Scientist: This site on a cyanobacterial NUDIX hydrolase offers an exposed strand edge, with greasy side chains set among charged ones. How does a 66-residue minibinder satisfy both kinds of chemistry?

The target is: MKEQSHWHTLERFIEIHTPWLTFIGEKLEDERQQILEYWRVEKADSLIIITIQNNQLILPNLSYRPGVKEVTLDFAGGRVTQGLSLHANAYEILHRELGLLHSDILTLTPLNHIGWAINSSFSNQKLYGFVAEISPHTIIRDQWLGRTYPNHSEGINQLLKDLTCLQCRTVLWEWLALEVRKP

The starting binder is: GYLSFDEWLAELRRKVADALENTPGDQIEVNIEDVTIRILKKRVAQLDLSPVAAVALAGRDSDDLR

Backbone model:
């Protein structure tokens, strides 16, 4: 394959390190030796967890999202913290958003092993998906429960209508595709 | 308490001016609250610091990273 090469960083003329992301302004040289002034961000990866109990998909309380100025329905999720494994991050998210302890979680299975790029021309952020199966004996208290959807065609169709977050929809579609391929 | 945008920008301008005069080498580093900015000295005159402050403060007061 011709012209398939990395670009070169000639200089980084500004870096803005904030607690939630780093903005970078840099000069790049592309594969044709053209000079670009490029602006991009580095930020923590994202982790989204489908949570299932008693053949119901369990979603936490809806939250306001300032970036879209809407209250949205989302699976449990959050950023990946440096120094913790993906599994450890997932357990922390489930505790924070659904009040779940390790003992409540029967299985925690990755949906992907290679992170999916969320917006590769602008950021280094990757998406990781998990499925968590919750003990049928666990009582998830009302304060943690946003919505539940039955795990059948009509319930999944309604969930897809209610989810507007691309990350959540991607994780759901990946899970659905894997369920079809199970022996 | 956080500085307001105008206070933050004023502090940024002051620290950049001080760093240009007093820092050896090709770049400056300024710190304001929990933000660190590194800039090549030769590029400082080409940057409008008001948008830099706006970018640095984008998403302040938010813990939402989904």
């Amino acid at each position: 394959m011709k012209e398939q090469s990395h670009w070169h960083t000639l200089e980084r003329f500004i870096e803005i390190h904030t607690p939630w992301l780093t903005f970078i302004g840099e000069k790049l040289e592309d594969e044709r030796q053209q000079i670009l002034e490029y602006w991009r961000v580095e930020k923590a990866d994202s982790l989204i967890i489908i949570t299932i109990q008693n053949n119901q998909l369990i979603l936490p309380n809806l939250s306001y999202r300032p970036g879209v100025k809407e209250v949205t329905l989302d699976f449990a999720g959050g950023r990946v913290t440096q120094g913790l494994s993906l599994h450890a991050n997932a357990y922390e998210i489930l505790h924070r958003e659904l009040g779940l302890l390790h003992s409540d979680i029967l299985t925690l299975t990755p949906l992907n092993h290679i992170g999916w790029a969320i917006n590769s021309s602008f950021s280094n952020q990757k998406l990781y998906g998990f499925v968590a199966e919750i003990s049928p004996h666990t009582i998830i208290r009302d304060q943690w429960l946003g919505r539940t959807y039955p795990n059948h065609s009509e319930g999944i169709n309604q969930l897809l209508k209610d989810l507007t977050c691309l990350q959540c929809r991607t994780v759901l579609w990946e899970w659905l595709a894997l369920e079809v391929r199970k022996p | 308490g956080y500085l307001s945008f105008d206070e933050w920008l004023a502090e940024l301008r002051r620290k950049v001016a001080d760093a240009l005069e007093n820092t050896p080498g090709d770049q400056i580093e300024v710190n304001i609250e929990d933000v660190t900015i590194r800039i090549l000295k030769k590029r400082v005159a080409q940057l409008d610091l008001s948008p830099v402050a706006a970018v640095a403060l984008a998403g302040r007061d938010s813990d939402d990273l989904r």

Colleague: It lays its second strand along target residues F13 to H17, while its third helix covers target I14, I16 and F23 and its tail reaches target R65 and R79. All structures and binding changes here are computed predictions, not observations.

Scientist: How does T36Y+L40R stack up against the starting binder, our incumbent?

Colleague: Far behind in predicted binding, so the incumbent stays. Binder T36 pairs backbones with target H17, while L40 does so with target F13 and packs against it and E11. The variant has no reliable pose, and either mutation could be responsible.

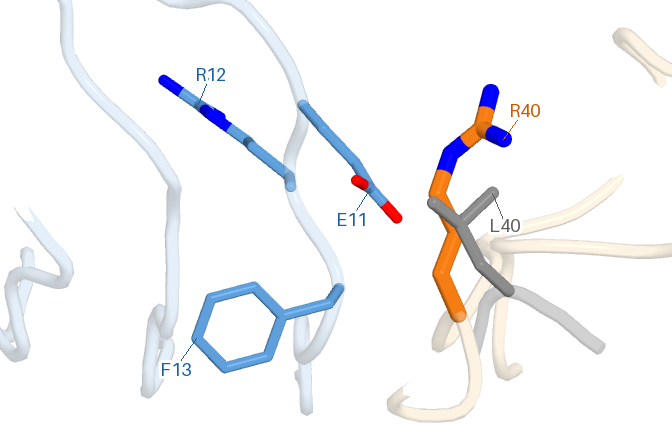
L40R beside target E11, R12 and F13, with the old side chain gray, the new one orange and target residues blue. The close-ups each come from a single predicted structure, whose polar contacts are dashed; the discussion ignores those that don't recur across predictions.

Scientist: Would you expect D34S+L40E to bind less well than the incumbent?

Colleague: Yes, much weaker binding is predicted, and neither mutation stays. Binder D34 rests on target P19, but the variant cannot be placed with confidence. Both charged replacements for L40 accompany steep declines, perhaps because target F13 prefers a nonpolar neighbor, though neither is isolated.

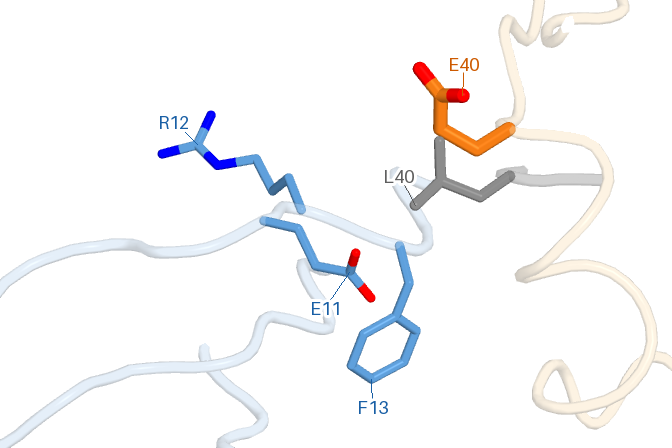
L40E, overlaid on the earlier pose, near target E11, R12 and F13.

Scientist: Could A58M give the binder a tighter hold?

Colleague: Yes, a tighter hold is predicted, making this the incumbent. In the third helix, binder A58 makes a backbone hydrogen bond to target W20, whereas methionine only grazes that residue. The contacts don't explain the gain.

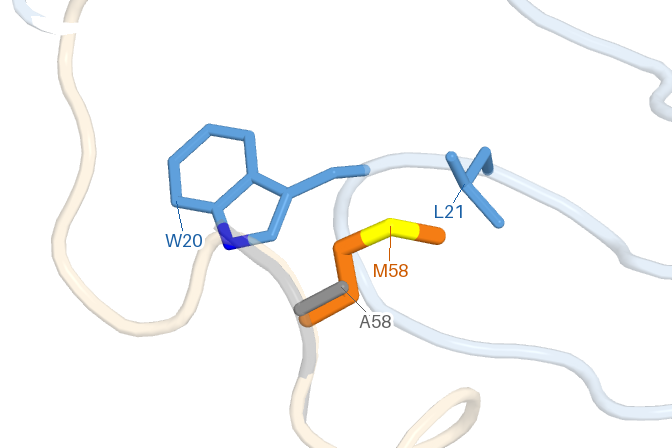
A58M with target W20 and L21.

Scientist: What would you expect from V35I+R38K+K42P?

Colleague: A predicted decline, so the incumbent stands. Binder I35 sits against target T18 as valine does. K38 keeps the backbone pairing with target E15 but gives up arginine's salt bridge to it and hydrogen bond to H17. P42 loses the salt bridge to target E11, and proline may also strain the second helix. A new salt bridge between binder D64 and target R79 apparently cannot compensate.

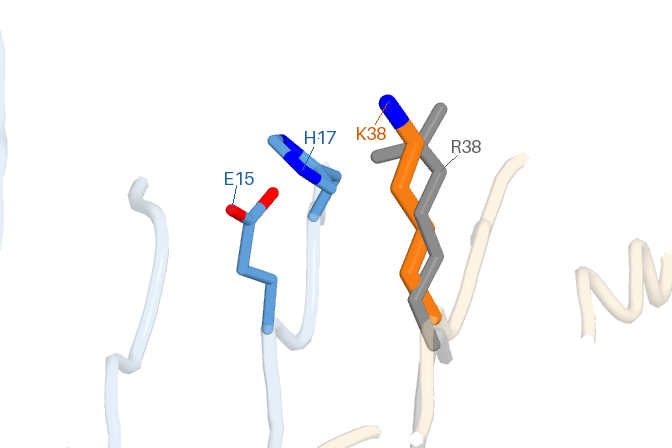
R38K alongside target E15 and H17.

Scientist: Suppose I say I37T impairs recognition of the target. True?

Colleague: True, the predicted impairment is large, and isoleucine stays. Binder I37 nestles against target I14 and I16; with threonine, no dependable pose emerges. Threonine suits strands, so the likelier trouble is a smaller, polar side chain facing a hydrophobic patch.

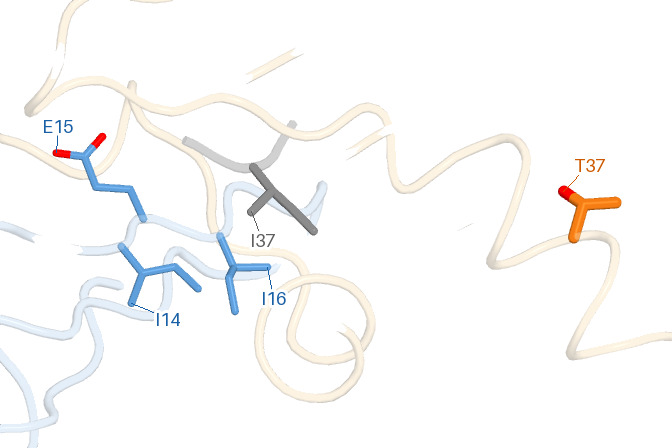
I37T, overlaid on the earlier pose, beside target I14, E15 and I16.

Scientist: Is T36I+V55I+R66Y likely to harm binding?

Colleague: Yes, severe harm is predicted, and nothing carries forward. Besides T36 in the paired strand, this alters binder V55, which lies on target I16 and F23, and the terminal R66, which hydrogen-bonds to the backbone of target F75 and G77 and forms a salt bridge with E97. The new pose is too uncertain to apportion blame.

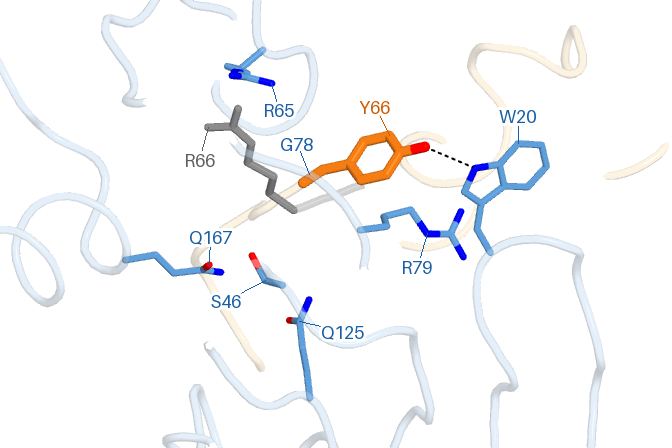
R66Y with target residues including W20, S46, R65 and R79.

Scientist: Where does R38K+S62D stand against the incumbent?

Colleague: Roughly level in predicted binding, so the incumbent remains. Binder K38 again keeps its backbone bond to target E15 and leans on that residue, without arginine's side-chain bonds. In the tail, S62 has no lasting contact and D62 just brushes target R65. Lysine looks tolerable, pointing to K42P or V35I for their design's decline, unless D62 masks a cost here.

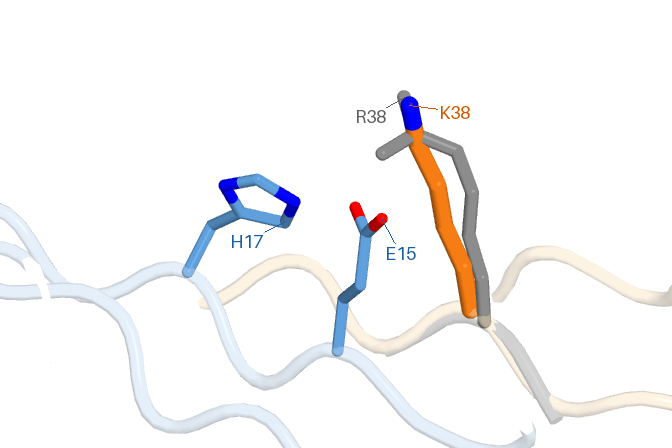
R38K next to target E15 and H17.

Scientist: Is K42E+R66L expected to bind less well than the incumbent?

Colleague: Yes, weaker binding is predicted, and both mutations are dropped. Binder E42 turns a salt bridge with target E11 into a meeting of negative charges. L66 escapes the like charge of target R65 and packs against I48 and G77, but forfeits arginine's polar bonds. Either could matter, though both designs that remove K42 fall behind.

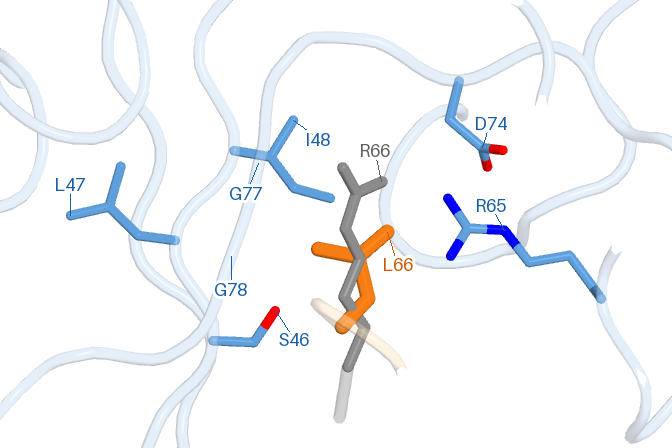
R66L among target residues including I48, R65 and G77.

Scientist: Could T36I alone tighten the hold?

Colleague: No, the predicted hold is far looser, with no trustworthy pose, so threonine stays. Binder T36 bonds to target H17 through its backbone, which isoleucine could also do, so that contact doesn't explain the loss. The hydroxyl or smaller size may matter. This mutation could by itself account for the result with T36I+V55I+R66Y.

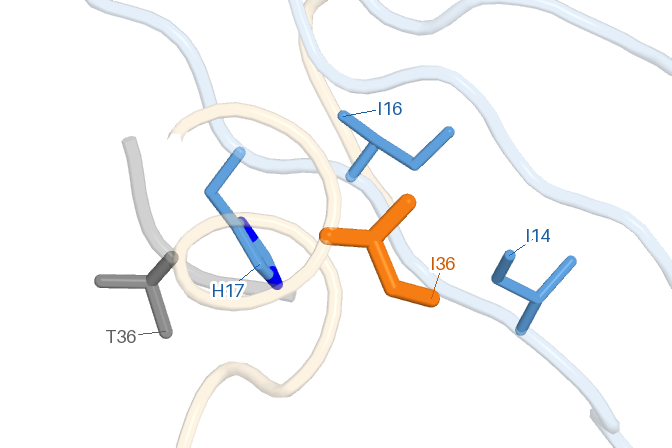
T36I, overlaid on the earlier pose, near target I14, I16 and H17.

Scientist: What do you anticipate for T36I+R66Y?

Colleague: A steep predicted decline, leaving the incumbent in place. Neither the strand pairing at target H17 nor the tail's position near G77 can be modelled confidently. Since T36I does this alone, we learn little about tyrosine at the binder's end.

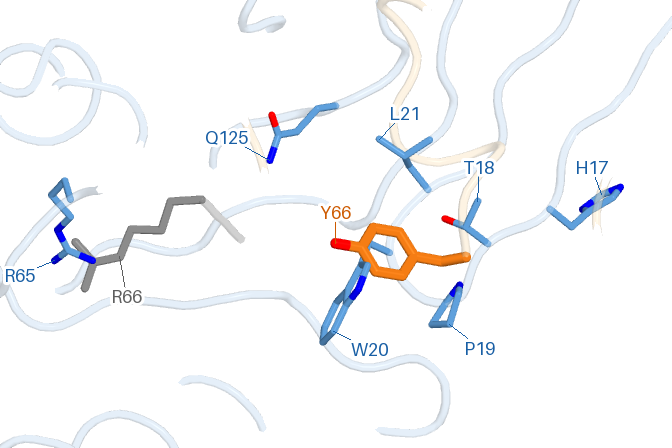
R66Y, overlaid on the earlier pose, with target residues including W20, R65 and Q125.

Scientist: I37Y+R38Y+I39L would impair recognition: true or false?

Colleague: True, recognition is predicted to suffer, and the binder's strand stays as it is. Y37 touches target I16 but loses isoleucine's contact with I14. Y38 keeps its backbone pairing and lies against target E15 and H17, without the salt bridge. L39 meets target I14 as before. Position 37 may need the right shape as well as hydrophobicity, but the effects are entangled.

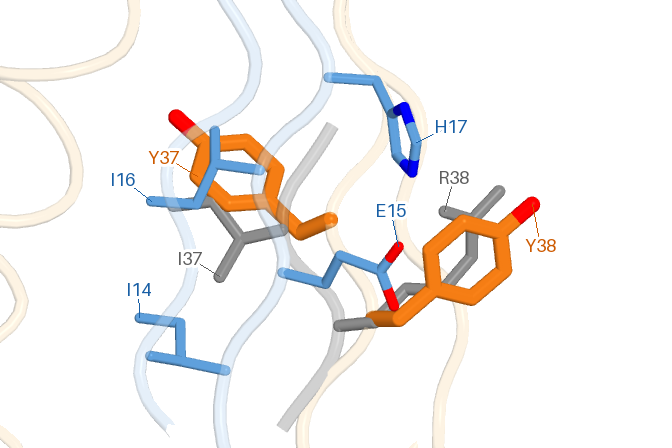
R38Y and I37Y facing target I14, E15, I16 and H17.

Scientist: Is Y2R+N31E+V55I likely to be harmful?

Colleague: No, it is predicted to be beneficial and becomes the incumbent. Binder positions 2 and 31 make no persistent target contact before or after. I55 covers target I16 and F23 as valine does, and its extra carbon may fill that space better. The other mutations could act through the fold or overall charge, so the credit is unresolved.

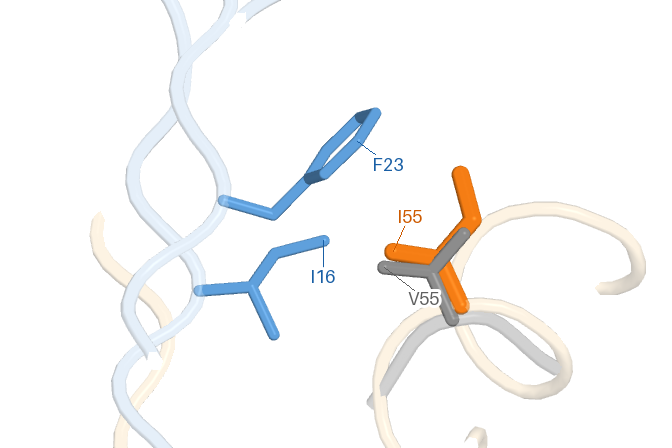
V55I against target I16 and F23.

Scientist: How does P51A+R66Y compare with that incumbent?

Colleague: Ahead in predicted binding, and it takes over. Binder R66 has a salt bridge to target E97 but presses against the positive R65. Y66 instead settles against target S46, I48, G77 and G78, where a flat, uncharged ring plausibly fits over the glycines. Binder R60 also gains a backbone hydrogen bond to target W20. Neither P51 nor A51 holds a target contact, but the swap could adjust the third helix, so tyrosine cannot take sole credit.

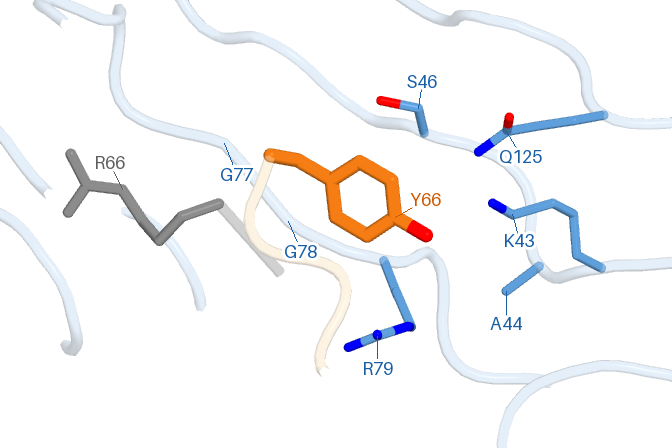
R66Y among target residues including S46, G77, G78 and R79.

Scientist: Would you expect I39V+I55Q to bind less well?

Colleague: Yes, far weaker binding is predicted, and both isoleucines stay. Binder V39 still touches target I14, and Q55 still touches I16 and F23, but one is smaller and the other brings a polar amide onto a greasy surface, a plausible cost. Binder R60 and S62 also lose backbone hydrogen bonds to target W20, while R38 trades packing on target E15 for a hydrogen bond to H17.

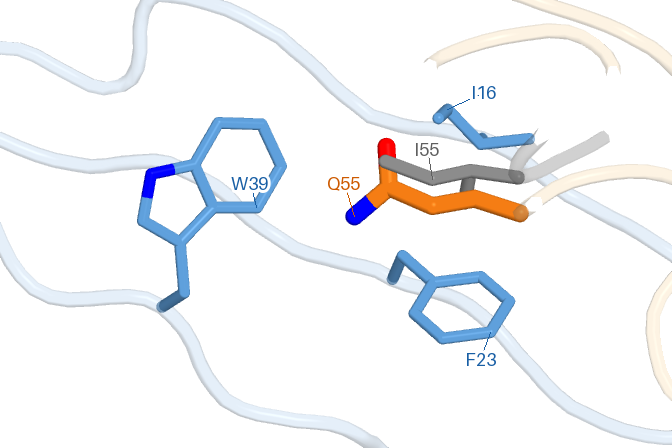
I55Q near target I16, F23 and W39.

Scientist: Could R43S+I55V+G59A tighten the binder's grip?

Colleague: No, a looser grip is predicted, so none is kept. Binder S43 still touches target F13 but loses arginine's salt bridges to E11 and E37. V55 keeps target F23 and lets go of I16. A59 replaces glycine's backbone hydrogen bond to target T18 with packing on T18 and L21. Fresh contacts, binder L47 on target F13 and binder R60 on target P19, seem not to repay those losses.

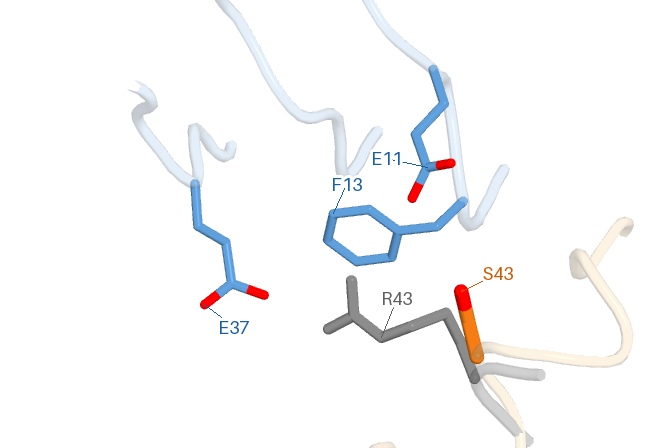
R43S with target E11, F13 and E37.

Scientist: Which design is best overall?

Colleague: The one carrying Y2R+N31E+P51A+V55I+A58M+R66Y. It has a confidently modelled interface and is predicted to bind far better than the start.

Its sequence is: GRLSFDEWLAELRRKVADALENTPGDQIEVEIEDVTIRILKKRVAQLDLSAVAAIALMGRDSDDLY

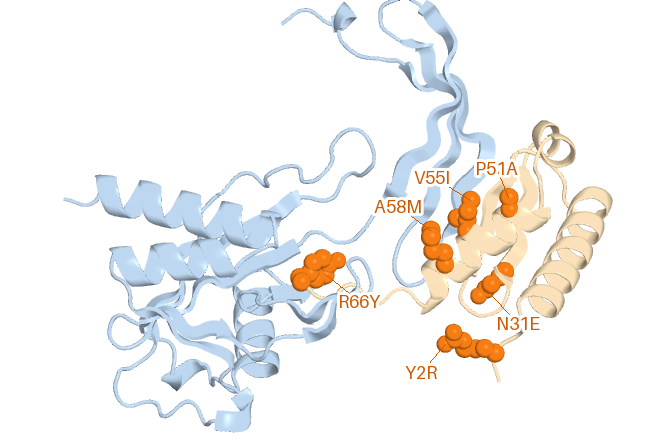
The final complex, with the target pale blue, the binder pale orange and side chains that differ from the start as orange spheres.

Scientist: So what does this target want from a binder?

Colleague: The predictions favor a strand whose positions 36, 38 and 40 pair backbones with target H17, E15 and F13. Keep threonine at 36 and isoleucine at 37, where the evidence is most direct, and probably leucine at 40. Binder I37, I39, V52 and I55 supply branched, nonpolar cover for the patch formed by target I14, I16 and F23.

Around that patch, they favor positive side chains at binder 42 and 43, facing target E11 and E37, while 38 appears to accept arginine or lysine. Methionine is preferred over alanine at 58, for unclear reasons. Binder G59, R60 and S62 make backbone hydrogen bonds to the target's T18 to W20 loop, D64 pairs with target K43 and R79, and Y66 lies over target G77 and G78.

They argue against isoleucine at binder 36 and threonine at 37. Less certainly, because those mutations come with others, avoid charge at 40, a polar group at 55, and losing the positive charges at 42 and 43.